# Nanobody edits at a helix and strand surface of a stress-response A/B barrel protein

The nanobody covers a patch of helix, loop and strand on the target, a stress-response A/B barrel domain-containing protein from Agaricomycetes. The patch mixes charged, polar and hydrophobic side chains. All structures and binding effects here are computed, and none of the designs has been made or assayed.

Target sequence: MSAPIVHIVSFKYKDPAVAPEAARKFAALKDECKLDNGKGAPYIASFAGGSNISPEGMTKGLHQTFVMTFPDIPTRDYYLDHDPAHQAFKDYIFPLVEDAFVFDFKDGSYALAS

Starting nanobody: QVQLVESGGGLVQAGGSLRLSCAASGRLFGFLSMAWFRQAPGKEREFVAAVSTRGKTIYADSVKGRFTISRDNAKNTVFLQMNSLKPEDTAVYYCAAIHNGGGPDDSKGKLYWGQGTQVTVSS

Predicted structure:
Amino acid sequence: MSAPIVHIVSFKYKDPAVAPEAARKFAALKDECKLDNGKGAPYIASFAGGSNISPEGMTKGLHQTFVMTFPDIPTRDYYLDHDPAHQAFKDYIFPLVEDAFVFDFKDGSYALAS
Amino acid sequence: QVQLVESGGGLVQAGGSLRLSCAASGRLFGFLSMAWFRQAPGKEREFVAAVSTRGKTIYADSVKGRFTISRDNAKNTVFLQMNSLKPEDTAVYYCAAIHNGGGPDDSKGKLYWGQGTQVTVSS
């Protein structure tokens, strides 16, 4: 019954040549991220990603965007704080990125926090 | 590459307060866990406090209840509010950033260091 949590990440790479490998590694997290320190089940419900194809000129310089969903907030928090596959990806990606955008929302929730 | 610049150190009497600031360069501050370390003369650098990317805090036992770490992501800045200062708090205080942000745990990932700011607590 609960709405999924959508996690959006966009990257601007220092060297665009890394983008294909970076995207492959990010996409692999759908299978590699598992509960219980890697001993449990995969928990990322969906993953989509791609290079920009918008012609509108409003990308803010970002090159690729990735969208993934989690079943709930505790699972999203585990991904952010504890998942060893995600931690390894962060070690890989951090030196390659010049700028990033991250946005999380609960699907269907539109109220603004004030 | 992350550059860190500390400020706010100085001389203060025991029982007094200081607030340290650390400004971080770049557009990726939100990916960094931030920490303060300190080093007294002739001693090894020791952990003081950390704040994760999500705002969770950890403190060394020697400073709990007296020091507060906080971050302002809009300003790329981390702070250390130091109250009830004691002469044994005298040290060079270093800002550190950790890009593998699993939490405020300072034992993982790469550390980037500032140049340090001197804090001297007189009796």

Numbering is sequential along each chain and follows no antibody scheme. Target residues are marked as such, and all others belong to the binder. Each mutant is built on and compared with the running best, initially the starting nanobody.

## 1. Positions 102 and 112

This mutant changes Gly102 to Asn and Tyr112 to Asn in CDR3, where the glycine grazes target Asp81 and the tyrosine rests on target Phe94. The pair is predicted to impair binding and is dropped. No reliable pose emerges, though losing an aromatic partner for the phenylalanine is a plausible cost.

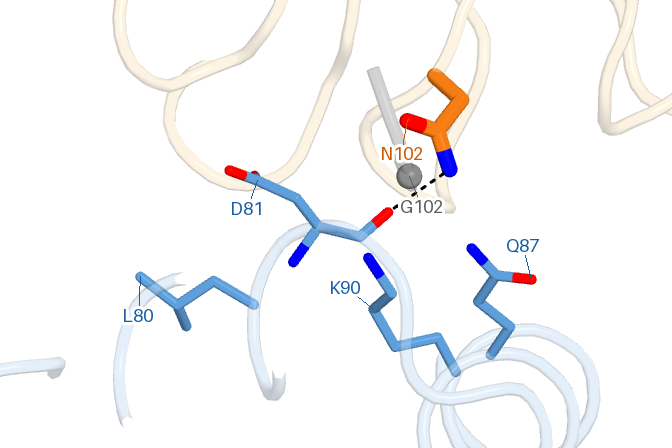
Gly102 to Asn near target Asp81 and Gln87, with the old side chain gray, the new one orange and target residues blue. Only one of the repeated predictions is pictured each time, with dashes for its possible hydrogen bonds; some don't hold up in repeat predictions, and the text doesn't count them.

## 2. Positions 54 and 101

The edits are Arg54 to His in CDR2 and Gly101 to Asp in CDR3. The arginine forms salt bridges with target Asp77 and Asp81, while the glycine brushes target Lys90. Binding is predicted to suffer, and the mutant is discarded. Its placement is uncertain, but both edits make the binder less positive near an acidic stretch.

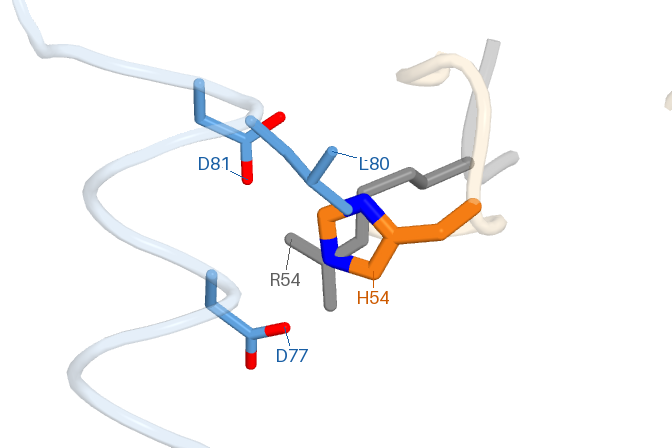
Arg54 to His beside target Asp77, Leu80 and Asp81.

## 3. Positions 54, 101 and 108

The salt-bridging Arg54 goes to Tyr, Gly101 to Asp, and Lys108, which has no steady contact, to Arg. These edits are predicted to impair binding severely and are not kept. Without a dependable pose, the shared Asp101 is only a suspect.

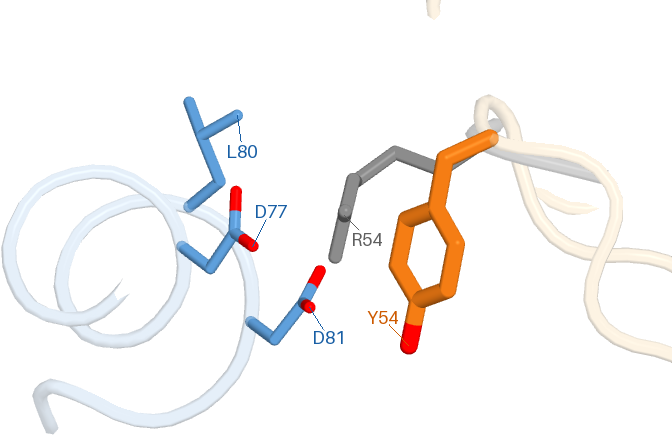
Arg54 to Tyr, overlaid on the earlier pose, with target Asp77, Leu80 and Asp81.

## 4. Positions 99 and 102

His99, which lies against target Asp91 and Phe94, changes to Thr, and Gly102, near target Asp81, to Glu. The mutant is predicted to improve binding and becomes the running best. Thr99 retains only the phenylalanine contact, Glu102 approaches the like-charged aspartate, and Arg54 leaves target Leu80. These contacts do not explain the gain.

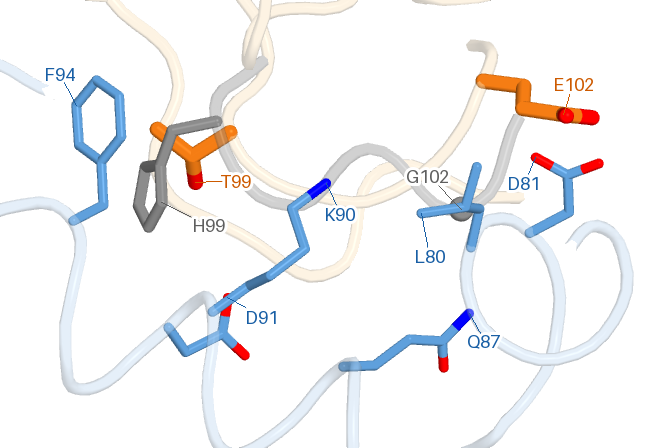
His99 to Thr and Gly102 to Glu with target Asp81, Asp91 and Phe94.

## 5. Positions 31 and 32

In CDR1, Phe31 goes to Tyr and Leu32 to Phe. Both old residues touch target Phe94, and Phe31 also reaches target Ala100 and Val102. A large loss of binding is predicted, so neither edit stays. No convincing pose is found, and the hydrophobic patch may lack room for the added hydroxyl or ring.

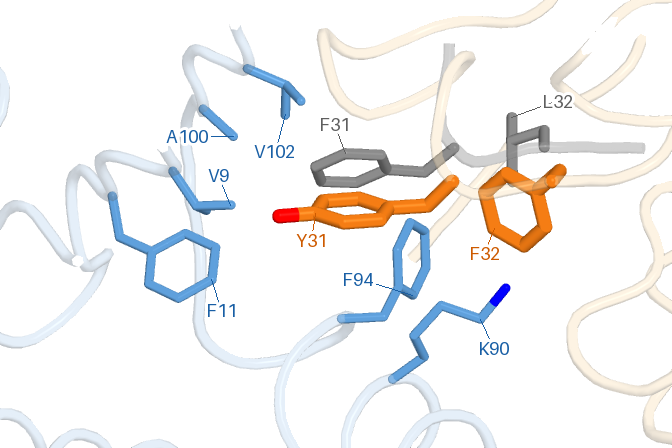
Phe31 to Tyr and Leu32 to Phe with target Phe94, Ala100 and Val102.

## 6. Positions 31, 32, 99 and 112

Four residues that contact target Phe94 change together: Phe31 to Lys, Leu32 to Ile, Thr99 to Pro and Tyr112 to Val. This is predicted to impair binding sharply and is set aside. The binder has no settled position, perhaps because two rings are lost and a charge enters a nonpolar cluster.

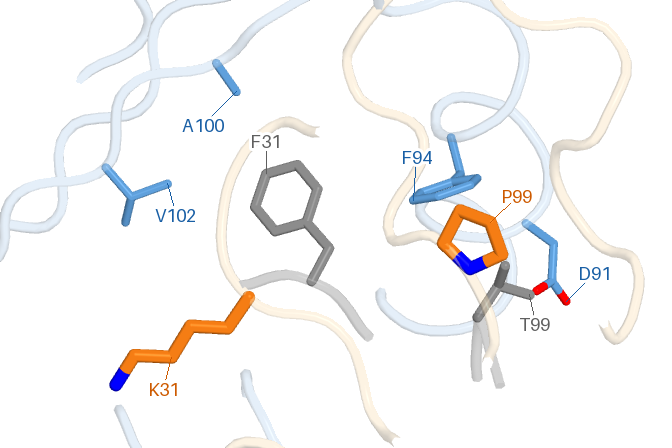
Phe31 to Lys and Thr99 to Pro, overlaid on the earlier pose, with target Asp91, Phe94 and Val102.

## 7. Positions 31, 99 and 100

Phe31 goes to Trp and Thr99 to Ser, both beside target Phe94, while Asn100, which hydrogen-bonds to target Asp91 and the backbone of target Gln87, goes to Leu. The combination is predicted to impair binding and is dropped. The pose is unreliable, so crowding by tryptophan remains a guess.

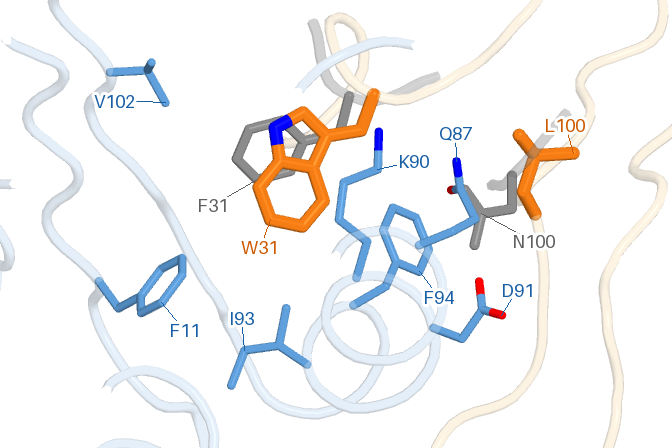
Phe31 to Trp and Asn100 to Leu with target Gln87, Asp91 and Phe94.

## 8. Positions 98, 100 and 108

The edits are Ile98 to Thr, Asn100 to Arg and Lys108 to Ser. Ile98 has no steady contact, Asn100 hydrogen-bonds to target Gln87 and Asp91, and Lys108 now skims both. Binding is predicted to improve, and all three carry forward.

Arg100 keeps the backbone hydrogen bond and forms a salt bridge with target Asp91. Phe31 gains target Phe11, Arg54 regains target Leu80 and Thr99 meets target Lys90, although framework Val2 leaves target Phe94. Charge pairing may help, but it is not isolated.

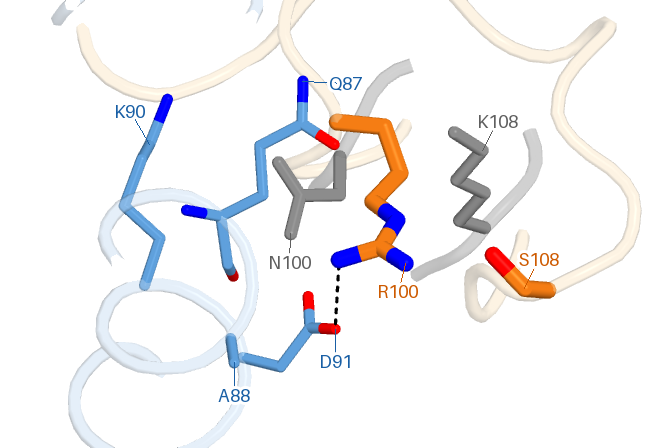
Asn100 to Arg and Lys108 to Ser with target Gln87 and Asp91.

## 9. Positions 27, 100 and 101

This mutant changes Arg27 to Tyr, Arg100 to Phe and Gly101 to Asp. The arginines pair with target Asp99 and Asp91, respectively, and the glycine lies near target Asp81. The set is predicted to impair binding greatly and is discarded. No trustworthy pose results, but removing two salt bridges while adding an acid probably suits this surface poorly.

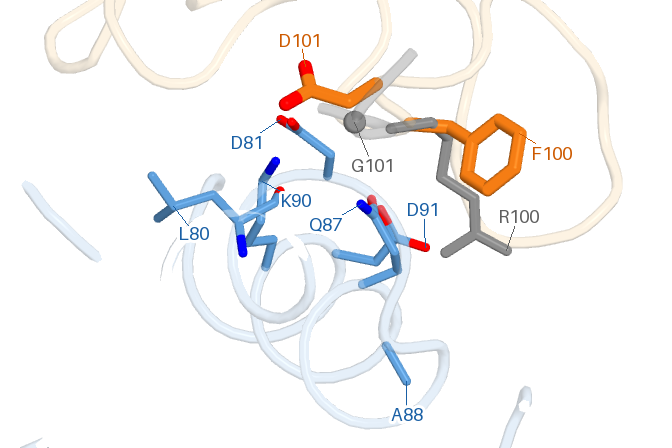
Gly101 to Asp and Arg100 to Phe with target Asp81, Gln87 and Asp91.

## 10. Positions 27, 32 and 101

Arg27, paired with target Asp99, goes to Gly; Leu32, on target Phe94, to Phe; and Gly101, grazing target Asp81, to Ala. Predicted binding falls steeply, leaving the running best unchanged. Ala101 settles against target Asp81 and gains a backbone hydrogen bond to target Gln87, and Phe32 keeps its partner. However, Gly27 loses the salt bridge and Phe31 leaves target Phe11 and Val102, suggesting a loosened CDR1.

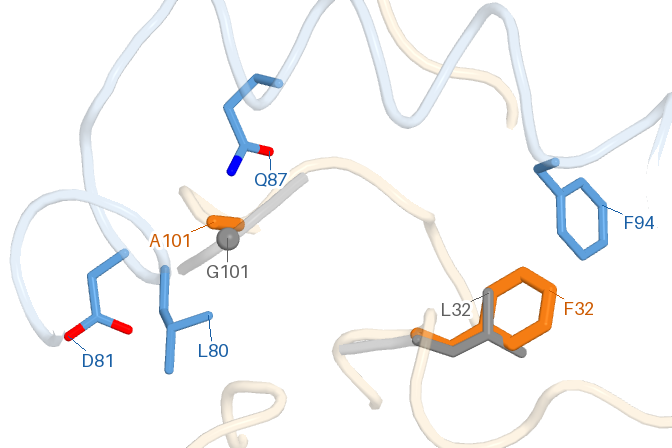
Gly101 to Ala and Leu32 to Phe with target Asp81, Gln87 and Phe94.

## 11. Positions 52, 101, 103 and 105

The edits are Ser52 to Gly, Gly101 to Ala, Gly103 to Phe and Asp105 to Pro. Of these residues only Gly101 touches the target, and only lightly. The mutant is predicted to improve binding and takes over as the running best.

Ala101 packs against target Asp81, while the other three make no steady contact. Arg54 packs less and nears the like-charged target Arg76, and Thr99 leaves target Lys90. Replacing two glycines and adding a proline may stiffen CDR3, which contacts alone cannot show.

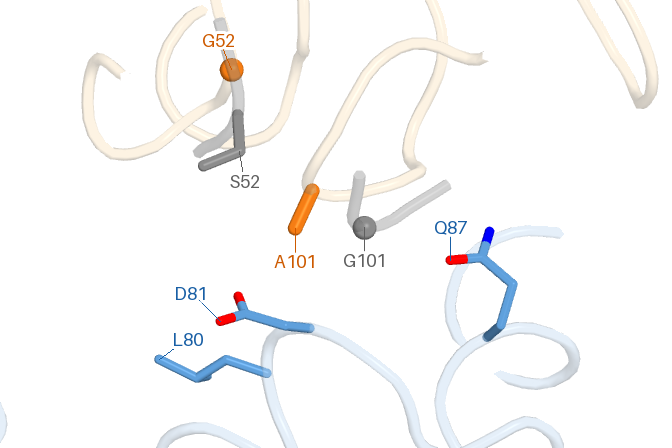
Gly101 to Ala and Ser52 to Gly with target Leu80, Asp81 and Gln87.

## 12. Positions 28, 54, 100 and 112

Leu28, on target Phe94, Val97 and Asp99, goes to Ile, and the salt-bridging Arg54 to Gln. Arg100, now resting only on target Gln87, goes to Tyr, and Tyr112, on target Phe94, to Met. Together they are predicted to impair binding markedly and are dropped.

Gln54 hydrogen-bonds to target Asp81 and Tyr100 keeps its contact, but Ile28 loses target Val97 and Met112 scarcely reaches target Phe94. Thinner hydrophobic packing is a likely cause.

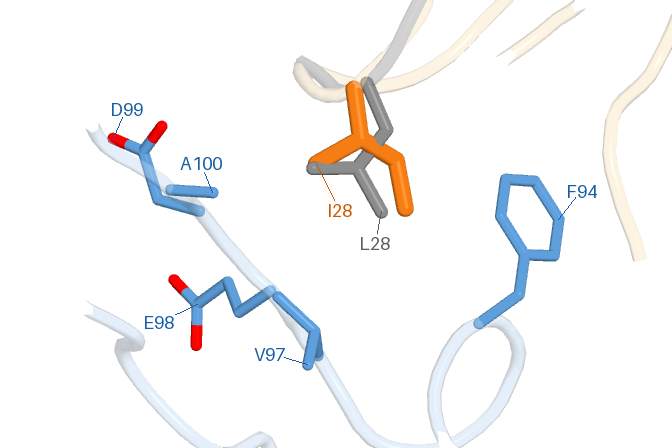
Leu28 to Ile with target Phe94, Val97 and Asp99.

## 13. Positions 32 and 112

Two neighbors of target Phe94 grow, Leu32 to Phe and Tyr112 to Trp. The change is predicted to impair binding and is not retained. Both rings still touch their partner, but Phe31 loses target Val102 and Glu102 nears target Asp81. The extra bulk may displace existing packing.

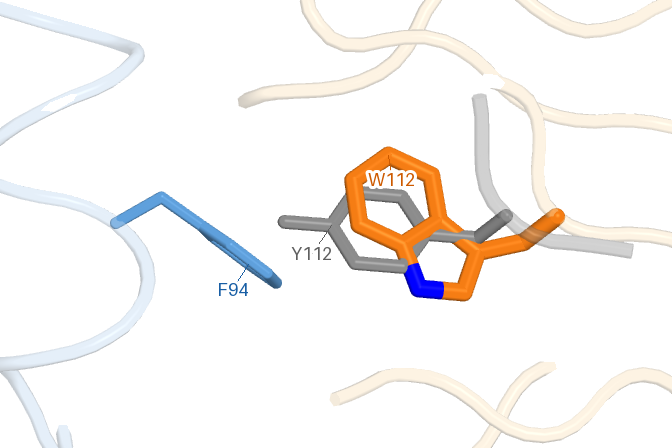
Tyr112 to Trp beside target Phe94.

## 14. Positions 54 and 100

Arg54, bridging target Asp77 and Asp81 but close to target Arg76, goes to Asn, and Arg100, on target Gln87, to Leu. The pair is predicted to improve binding and gives the new running best.

Asn54 packs against and hydrogen-bonds to target Asp81, and Leu100 keeps the glutamine contact. Phe31 gains target Lys90, and Thr99 makes a backbone hydrogen bond to target Gln87. A short neutral amide may suit these mixed charges, though the edits share the credit. Leu100 also appeared in mutant 7, so its value may depend on context.

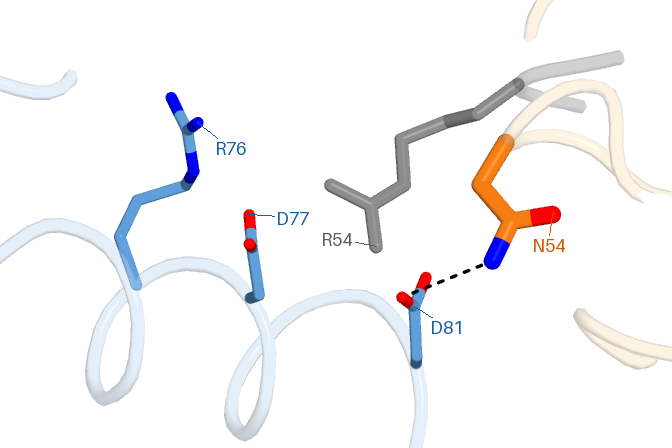
Arg54 to Asn with target Arg76, Asp77 and Asp81.

## 15. Positions 27, 32, 54 and 102

The edits are Arg27 to Lys, Leu32 to Met, Asn54 to Asp and Glu102 to Gly. The old residues touch target Asp99, Phe94, Asp81 and, faintly, His82, respectively. Binding is predicted to be heavily impaired, and the mutant is discarded.

Lys27 and Met32 keep their contacts, and Thr53 gains hydrogen bonds to target Asp81. Asp54, however, faces target Asp77 and Asp81, and Phe31 leaves target Lys90 and Phe94. Repulsion may shift the binder.

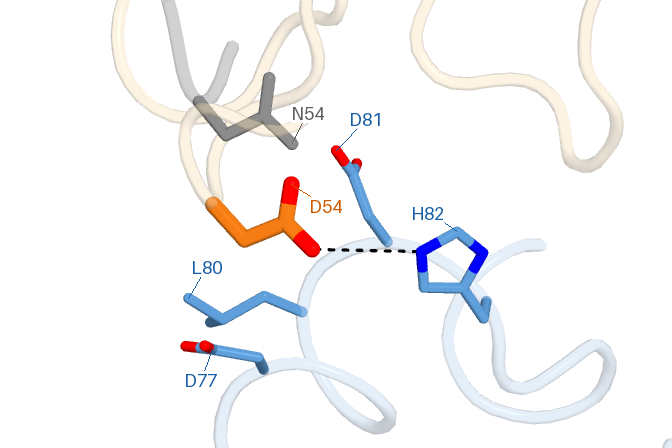
Asn54 to Asp with target Asp77 and Asp81.

## 16. Positions 31, 54 and 99

Phe31, spanning target Lys90, Phe94, Ala100 and Val102, goes to Leu, and Asn54, on target Asp81, to Arg. Thr99, hydrogen-bonded to target Gln87, Lys90 and Asp91, goes to Ala. This is predicted to impair binding and is dropped.

Leu31 and Ala99 touch only target Phe94. The lost reach and hydrogen bonds probably outweigh the restored Arg54 salt bridges and extra Leu28 packing.

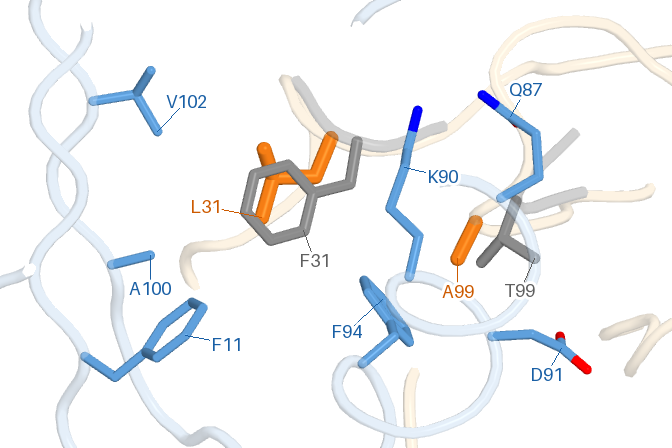
Phe31 to Leu and Thr99 to Ala with target Asp91, Phe94 and Val102.

## 17. Positions 54, 58, 100 and 101

Asn54 reverts to Arg and Ala101 to Gly, both at target Asp81. Leu100, on target Gln87, reverts to Arg, and Ile58, without steady contact, goes to Asn. The edits are predicted to impair binding strongly and are not kept.

Both arginines form salt bridges, yet Gly101 packs less, Phe31 leaves target Lys90, and Thr99 loses its backbone bond to target Gln87. Close fit may matter more here than added charge pairs.

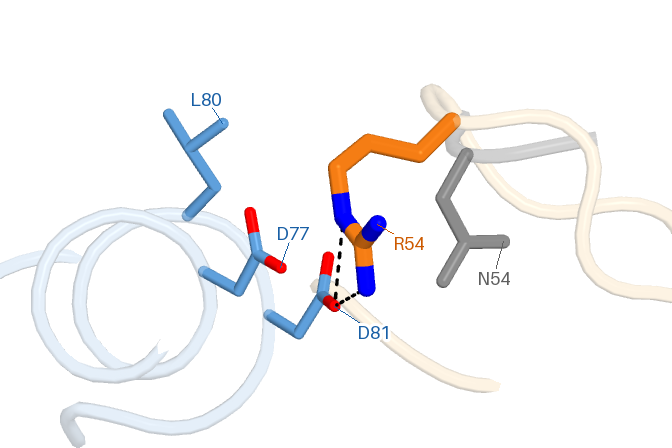
Asn54 to Arg with target Asp77, Leu80 and Asp81.

## 18. Positions 27, 28 and 31

Arg27, paired with target Asp99, goes to Lys, while Leu28 goes to Phe and Phe31 to Glu, both at target Phe94. A major loss of binding is predicted, and the running best stands. No credible pose is obtained, though burying a carboxylate in the hydrophobic patch is probably costly.

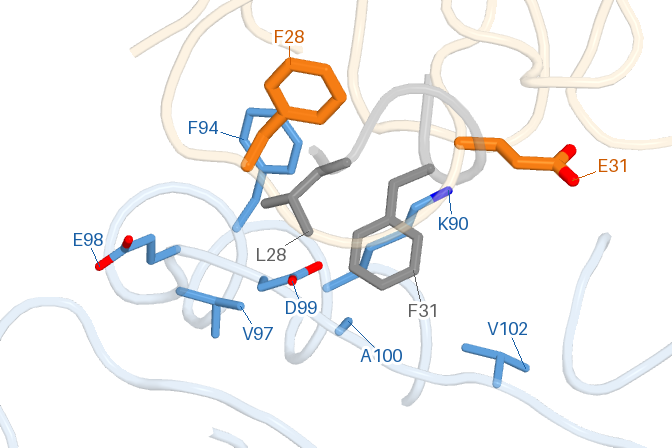
Phe31 to Glu and Leu28 to Phe, overlaid on the earlier pose, with target Phe94, Val97 and Val102.

## What the target favors

The best design overall is mutant 14, which also carries the edits of mutants 4, 8 and 11. It is predicted to bind far better than the start, with a confidently modelled interface.

Final nanobody: QVQLVESGGGLVQAGGSLRLSCAASGRLFGFLSMAWFRQAPGKEREFVAAVGTNGKTIYADSVKGRFTISRDNAKNTVFLQMNSLKPEDTAVYYCAATTLAEFPPDSSGKLYWGQGTQVTVSS

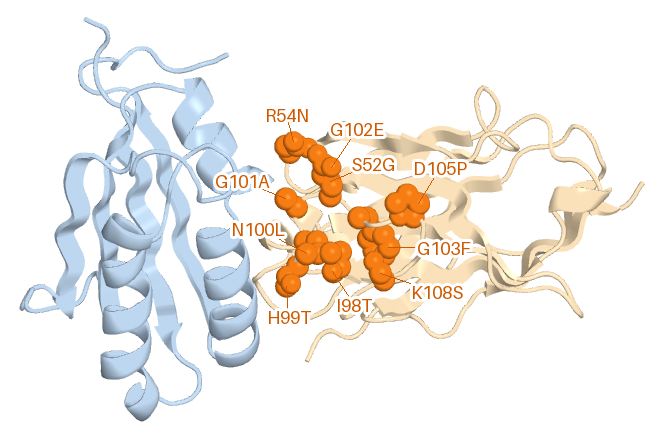
The final complex, with the target pale blue, the binder pale orange and side chains that differ from the start as orange spheres.

The predictions favor a hydrophobic cluster around target Phe94, made of Val2, Leu28, Phe31, Leu32 and Tyr112, with Phe31 reaching target Ala100 and Val102 and Arg27 pairing with target Asp99. Along the helical part they favor compact, neutral side chains: Thr99 for hydrogen bonds to target Gln87, Lys90 and Asp91, Leu100 against target Gln87, and Asn54 and Ala101 against target Asp81.

Because the edits came in groups, preferences at single positions remain inferences. The predictions argue against enlarging, shrinking or charging the hydrophobic cluster, removing the positive charge at position 27, placing aspartate at 54 or 101, and adding salt bridges at the expense of close packing.